# Reading the interface between a nanobody and OsmC

The target is osmotically inducible protein OsmC from Spirochaetota.

Target sequence: MGSKTHIVAHYGVHSGKLVTDSGAAVALGHESGNFAPYELLLGGLSYCLFRTFEDIAQKMQLTYEGVDMHVDGEKREDKIATLEFCKVSLRAKGVVEQEKFKKAFDIATRYCSVYNTISKVATMSWEVQFV

Starting nanobody, numbered sequentially along the chain: DVQLVESGGGLVQPGGSLRLSCAASGFTFSRYVGGWFRQAPGKEREFIGAIFWVPNDAYYEVSEKGRFTISRDNSKNTLYLQMNSLRPEDTAVYYCAAEGGIGGSGGYDYWGQGTLVTVSS

Every structure and outcome here is a computer prediction, and none is measured in a lab.

1. What happens when the binder takes V33E, F52V and V54Y together? Val33 in CDR1 rests against target Lys59. In CDR2, Phe52 contacts target Ile56, Met60, Ile107 and Tyr111, while Val54 touches that tyrosine and makes a backbone hydrogen bond to it. Result: The variant is expected to be a much weaker binder, so the starting design remains the parent sequence. No reliable pose emerges. Valine probably cannot fill the hydrophobic patch that Phe52 covers, though the other edits may share the blame.

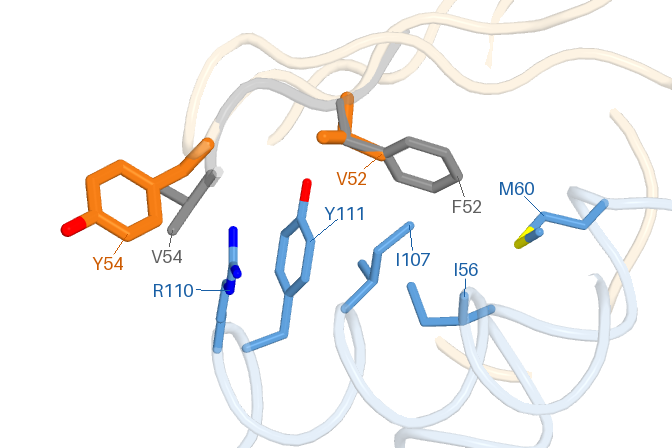
F52V and V54Y overlaid on the parent pose near target Ile56, Met60, Ile107, Arg110 and Tyr111, with old side chains gray, new ones orange and target residues blue. In every panel, a dashed line is a polar contact in that particular model; only those that persist from model to model count as bonds in the text.

2. How does CDR3 respond to S105G and G107V? Binder Ser105 only grazes target Gln58, and Gly107 lightly brushes target Gln58 and Lys59. Result: A weaker binder is expected, and neither edit is kept. The nanobody cannot be placed with confidence. Such faint contacts explain little, but position 107 may need the small size or backbone freedom of glycine.

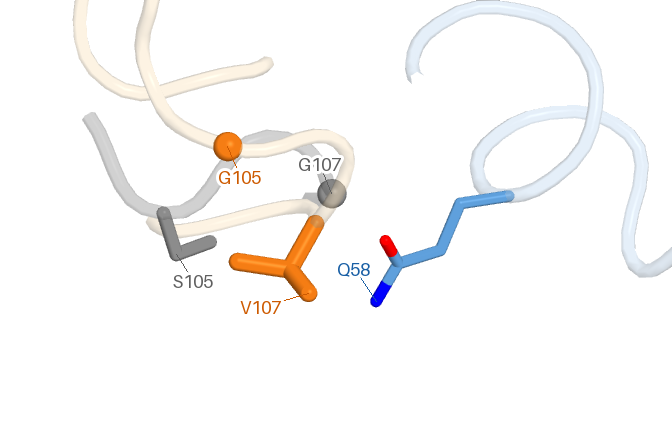
G107V and S105G beside target Gln58.

3. What do D57N and Y59G do in CDR2? Binder Asp57 just reaches target Lys103, whereas Tyr59 lies against target Met60, Lys100 and Lys103. Result: This pair is expected to make a far weaker binder and is dropped. Its position on the target is uncertain. An aromatic ring can cover methionine and the carbon stems of lysines, and glycine has no side chain to do so, which makes Y59G the likelier cause.

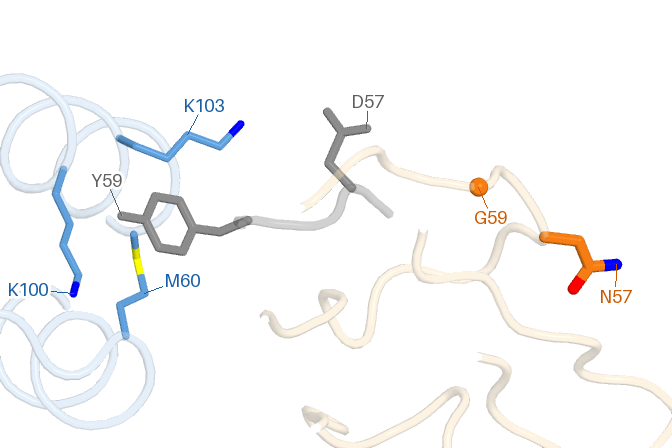
Y59G and D57N superimposed on the parent pose, with target Met60, Lys100 and Lys103.

4. Where do V54I, P55G and G107R lead? Binder Val54 contacts target Tyr111 and bonds to it through the backbone, Pro55 leans on target Arg110, and Gly107 skims target Gln58 and Lys59. Result: The parent sequence stays, since the variant is expected to be a weaker binder. There is no dependable pose to inspect. Replacing rigid proline with glycine may loosen CDR2, and arginine may be too large for position 107.

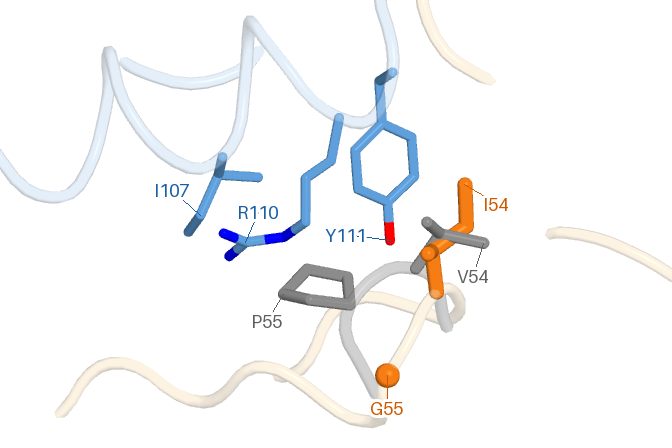
V54I and P55G near target Ile107, Arg110 and Tyr111.

5. What follows from W53V and A58I? Binder Trp53 sits against target Tyr111 and makes a backbone hydrogen bond to it, while Ala58 has no lasting contact with the target. Result: The variant is expected to be a stronger binder and becomes the parent sequence. Val53 keeps both interactions with the tyrosine, and Ile58 gains no steady contact. These contacts do not explain the improvement, although isoleucine might help by bracing the strand that supports CDR2.

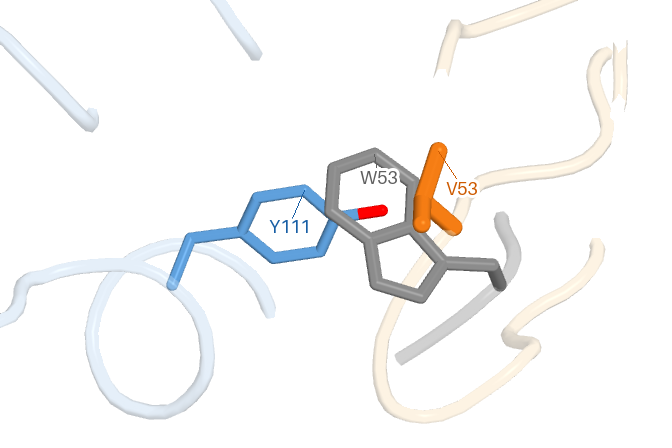
W53V next to target Tyr111.

6. What if V53W restores the tryptophan, together with N56G? Binder Val53 touches target Tyr111 and holds it by a backbone hydrogen bond, and Asn56 has no regular partner on the target. Result: An equally good binder, more or less, is expected, and the edits are not carried forward. Trp53 makes the same contacts as valine. This hints that Ile58 accounts for the previous gain, although N56G keeps the comparison from being clean.

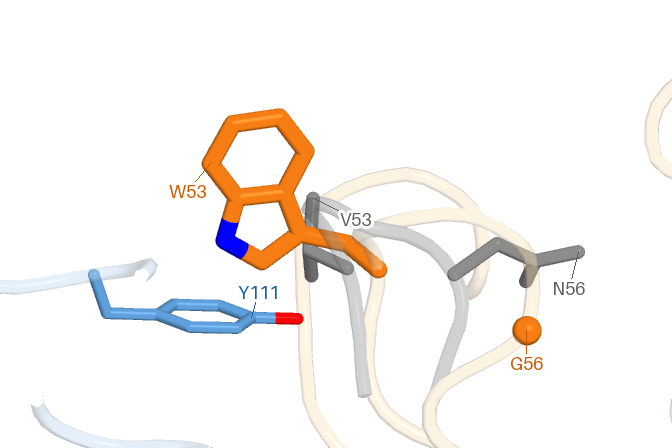
V53W and N56G with target Tyr111.

7. How do P55E, E99F and G107Y play out? Binder Pro55 contacts target Arg110, binder Glu99 lies along target Lys59 and forms a salt bridge with it, and Gly107 grazes target Gln58 and Lys59. Result: Expected to be a weaker binder, this variant is set aside. Glu55 gains a salt bridge to the arginine, Phe99 keeps only the packing against the lysine, and Tyr107 finds no steady partner. The pose shifts, bringing binder Ile102 onto target Tyr111, while Val33 loses target Lys59 and Phe52 loses target Ile56 and Lys59. The new rings may push the binder out of its seat.

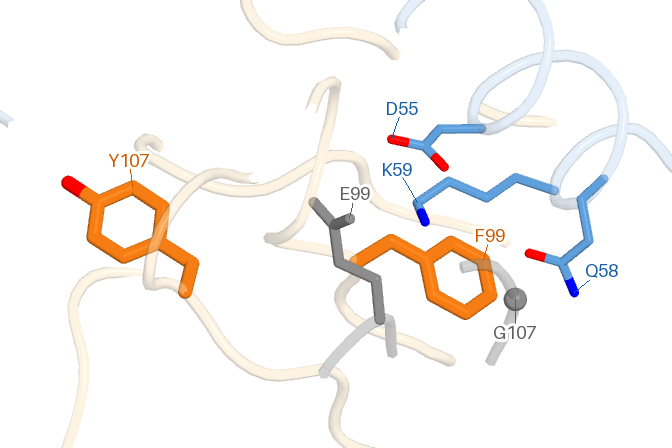
E99F and G107Y near target Asp55, Gln58 and Lys59.

8. What comes of N56G and G100E? Neither Asn56 in CDR2 nor Gly100 in CDR3 touches the target consistently. Result: The variant is expected to be a comparable binder, leaving the parent sequence unchanged. The new residues also lack steady contacts, but their neighbors adjust. Binder Asp57 gains a hydrogen bond to target Tyr111 and Ile102 settles against target Thr52 and Ile56, while Gly106 loses its backbone hydrogen bond to target Lys59. The gains and the loss may cancel.

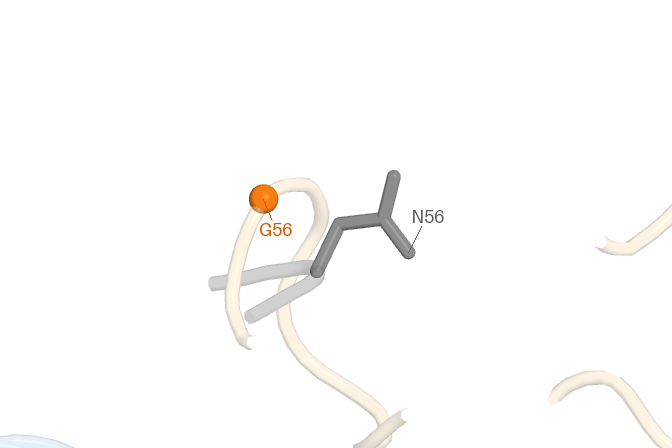
N56G with the parent binder laid onto the new pose, and no target residue near enough to draw.

9. What is the effect of D57S and Y108S? In the current parent sequence, Asp57 touches target Ile107 and forms a salt bridge with target Arg110. Binder Tyr108 rests on target Lys59 and hydrogen-bonds to its backbone. Result: A much weaker binder is expected, and both edits are discarded. No trustworthy pose is found. Serine is uncharged and short, so it probably replaces neither the salt bridge nor the reach of tyrosine.

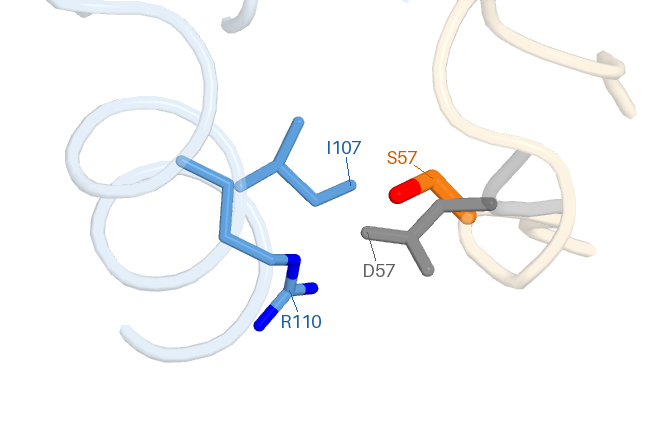
D57S overlaid on the parent pose beside target Ile107 and Arg110.

10. How does the binder fare with F52Y and G106L? Its Phe52 now sits among target Ile56, Lys59, Met60, Ile107 and Tyr111, and its Gly106 makes a backbone hydrogen bond to that lysine. Result: The variant is expected to be a far weaker binder than the parent sequence, which stays. Its docking is unresolved. The added hydroxyl may be hard to bury in a mostly nonpolar patch, or leucine may distort CDR3.

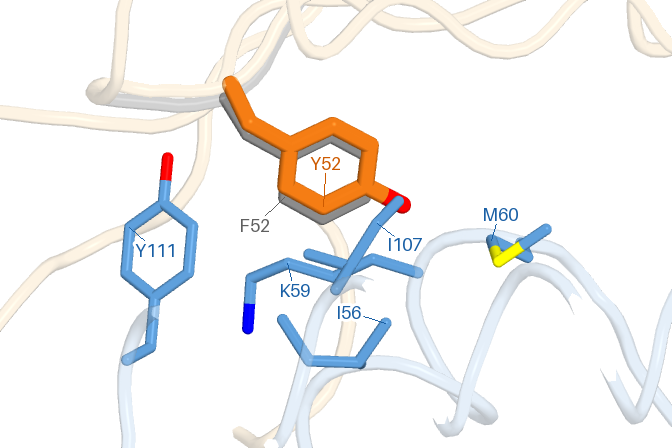
F52Y among target Ile56, Lys59, Met60, Ile107 and Tyr111.

11. What about V54R with E99N? Binder Val54 makes a backbone hydrogen bond to target Tyr111, and binder Glu99 has both packing and a salt bridge with target Lys59. Result: The variant is expected to be neither a stronger nor a weaker binder, and is not adopted. Arg54 keeps the backbone bond, lies against target Arg110 and Tyr111, and hydrogen-bonds to the Arg110 backbone. Asn99 touches the lysine without a salt bridge. Binder Asp57 and Ile102 gain contacts with target Tyr111, while Gly106 loses its bond to target Lys59. The salt bridge seems dispensable, at least with these additions.

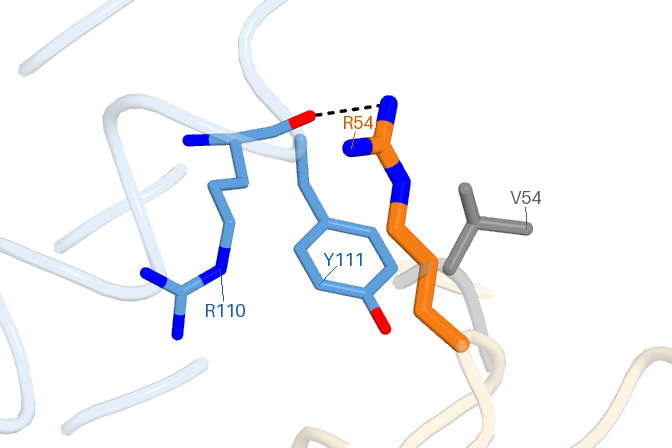
V54R alongside target Arg110 and Tyr111.

12. What happens when F52V accompanies G106L? Binder Phe52 contacts target Ile56, Lys59, Met60, Ile107 and Tyr111, and the Gly106 backbone bonds to target Lys59. Result: The expectation is a much weaker binder, so neither edit survives. No clear pose appears. This variant shares F52V with variant 1 and G106L with variant 10, so an underfilled patch, a strained loop or both could be responsible.

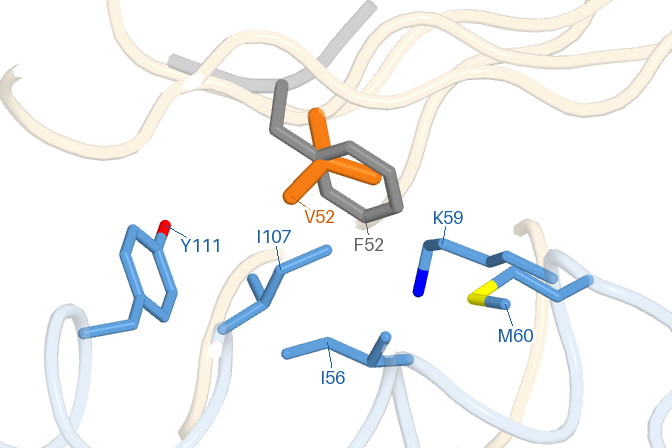
F52V amid target Ile56, Lys59, Met60, Ile107 and Tyr111.

13. How do the aromatic edits D57W and E99Y turn out? Binder Asp57 touches target Ile107 and pairs with target Arg110, while binder Glu99 packs and pairs with target Lys59. Result: This variant is expected to be a far weaker binder and is left behind. It has no convincing placement. Both salt bridges become impossible, but variant 11 tolerates losing the one at binder position 99, so the lost charge at 57 or the bulk of either ring is more suspect.

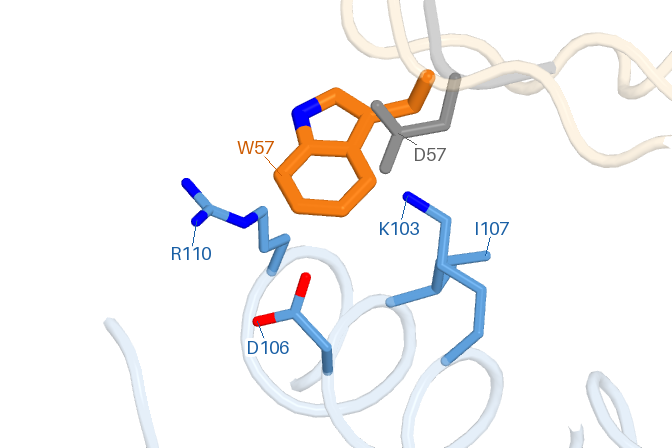
D57W near target Lys103, Asp106, Ile107 and Arg110.

14. What do F52W, V53W and Y108E bring? Binder Phe52 covers the patch around target Ile56 and Met60, Val53 contacts and bonds to target Tyr111, and Tyr108 holds target Lys59 by packing and a hydrogen bond. Result: The parent sequence stands, as a much weaker binder is expected. The pose is too uncertain to read. Trp53 is tolerated in variant 6, which points toward crowding at position 52 or the loss of the Tyr108 ring.

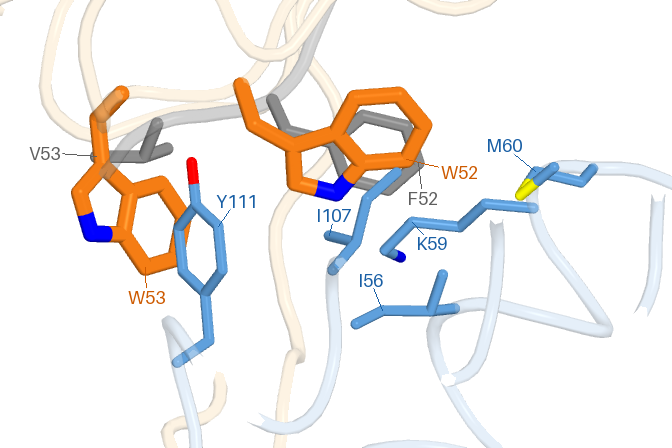
F52W and V53W with target Ile56, Lys59, Met60, Ile107 and Tyr111.

15. How do V53W, E99N and G100E behave together? Binder Val53 has packing and a backbone bond with target Tyr111, binder Glu99 has packing and a salt bridge with target Lys59, and Gly100 has no steady contact. Result: The variant is expected to be a much stronger binder, and all three edits enter the parent sequence. Trp53 preserves the tyrosine contacts, Asn99 keeps only the packing, and Glu100 has no regular partner. Binder Asp57 gains a hydrogen bond to target Tyr111, and Ile102 meets target Thr52 and Ile56. Each edit has appeared in a neutral variant, so the combination probably matters. Unlike variants 8 and 11, this one adds contacts without giving up the Gly106 bond to target Lys59.

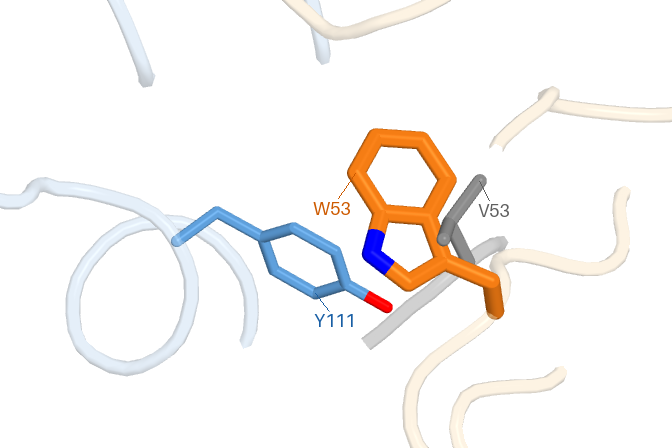
V53W beside target Tyr111.

16. Where do F52V and W53M take this parent sequence? Binder Phe52 contacts target Ile56, Met60, Ile107 and Tyr111, and Trp53 rests on that tyrosine and bonds to it through the backbone. Result: A far weaker binder is expected, and the edits are dropped. No reliable pose is obtained. Every variant that replaces Phe52 fares badly, suggesting that its ring fits closely, although none changes it alone.

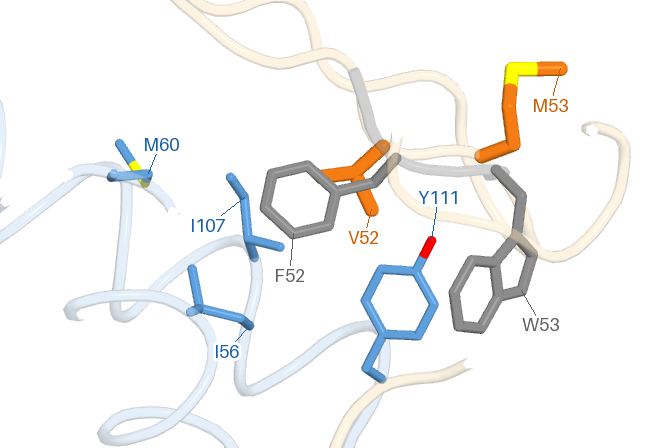
F52V and W53M near target Ile56, Met60, Ile107 and Tyr111.

17. What changes with V54L and Y59W? Binder Val54 touches target Tyr111 and makes a backbone bond to it, and Tyr59 lies across target Met60, Lys100 and Lys103. Result: Expected to be a stronger binder, the variant takes over as the parent sequence. Leu54 keeps the tyrosine contacts and reaches target Arg110. Trp59 retains the old partners and adds target Glu99, while binder Asn56 gains a backbone hydrogen bond to target Lys103. Both larger side chains plausibly cover more of the target's helical surface, and their shares cannot be separated.

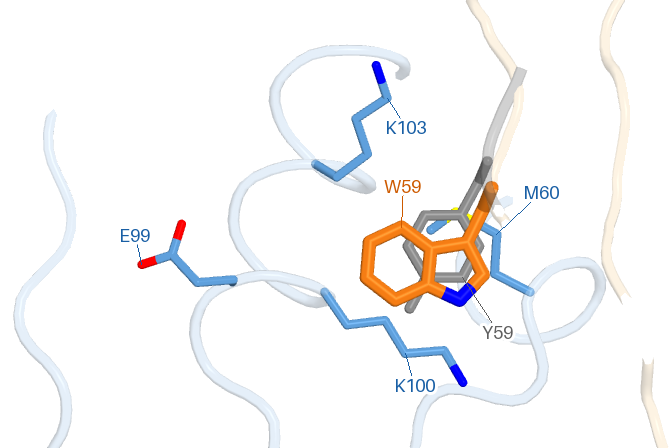
Y59W against target Met60, Glu99, Lys100 and Lys103.

18. What is the outcome of I58Q, G103D and Y108N? Binder Ile58 grazes target Lys103, the Gly103 backbone hydrogen-bonds to target Arg51 and Asp55, and Tyr108 rests on target Lys59 and bonds to its backbone. Result: The variant is expected to be a much weaker binder and is not kept. Gln58 still grazes its lysine, but Asp103 only brushes target Thr52 and Asp55, and Asn108 has no lasting contact. Binder Ile102 trades target Thr52 for Lys59, and Gly104 gains a backbone bond to target Arg51, while Gly106 and Gly107 lose theirs to target Asp55 and Lys59, respectively. CDR3 may be unsettled by losing the tyrosine, by placing an acid near target Asp55, or by both.

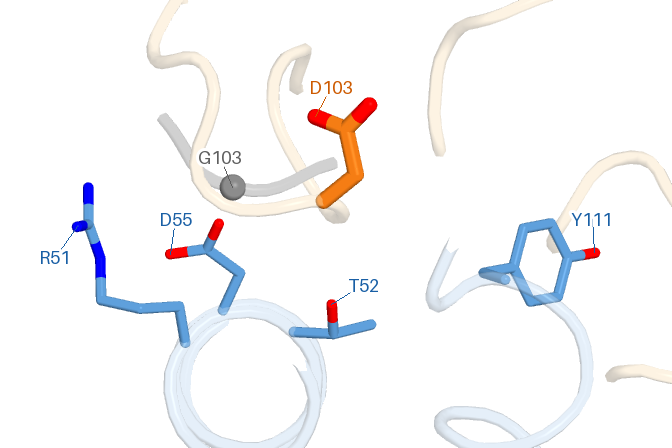
G103D with target Arg51, Thr52, Asp55 and Tyr111.

The best design overall is variant 17, which is expected to be a much stronger binder than the start and has a confidently predicted interface. It carries V54L, A58I, Y59W, E99N and G100E, with position 53 back at its original tryptophan.

Final sequence: DVQLVESGGGLVQPGGSLRLSCAASGFTFSRYVGGWFRQAPGKEREFIGAIFWLPNDIWYEVSEKGRFTISRDNSKNTLYLQMNSLRPEDTAVYYCAANEGIGGSGGYDYWGQGTLVTVSS

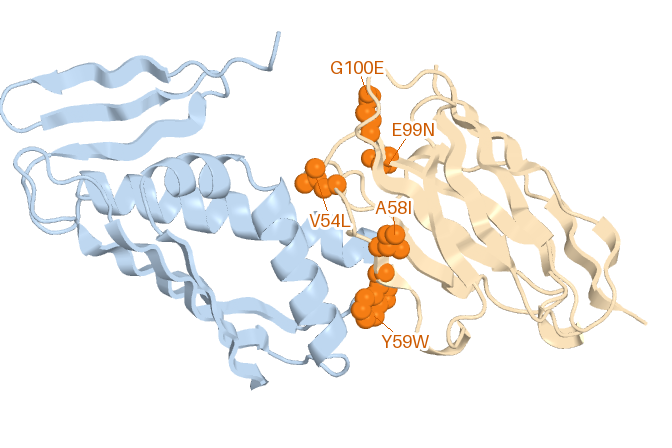
The whole final complex, with the target pale blue, the binder pale orange and side chains that differ from the start as orange spheres.

What does this target want from a binder? In CDR2, the predictions favor phenylalanine at 52 for the hydrophobic patch of target Ile56, Met60, Ile107 and Tyr111, and a large aromatic at 59 across target Met60, Lys100 and Lys103. They also favor aspartate at 57, engaging target Arg110 and Tyr111. Binder positions 53 and 54 bond to that tyrosine through the backbone and accept more variety. Framework Phe37 and Phe47 cover target Gln61, and binder Glu61 pairs with target Lys100, though no variant tests them.

Around target Lys59, the predictions favor binder Val33, Tyr108 and a modest polar side chain at 99, which need not be charged. They also favor hydrophobic Ile102 against the target's helices, with glycines at 103, 106 and 107 letting the CDR3 backbone hydrogen-bond to target Arg51, Asp55, Gln58 and Lys59. They disfavor replacing Phe52, Pro55 or Asp57, removing the rings at binder positions 59 and 108, putting an aromatic at 99, and adding side chains to those glycines. Because every variant combines edits, each preference remains an inference from the pattern across variants.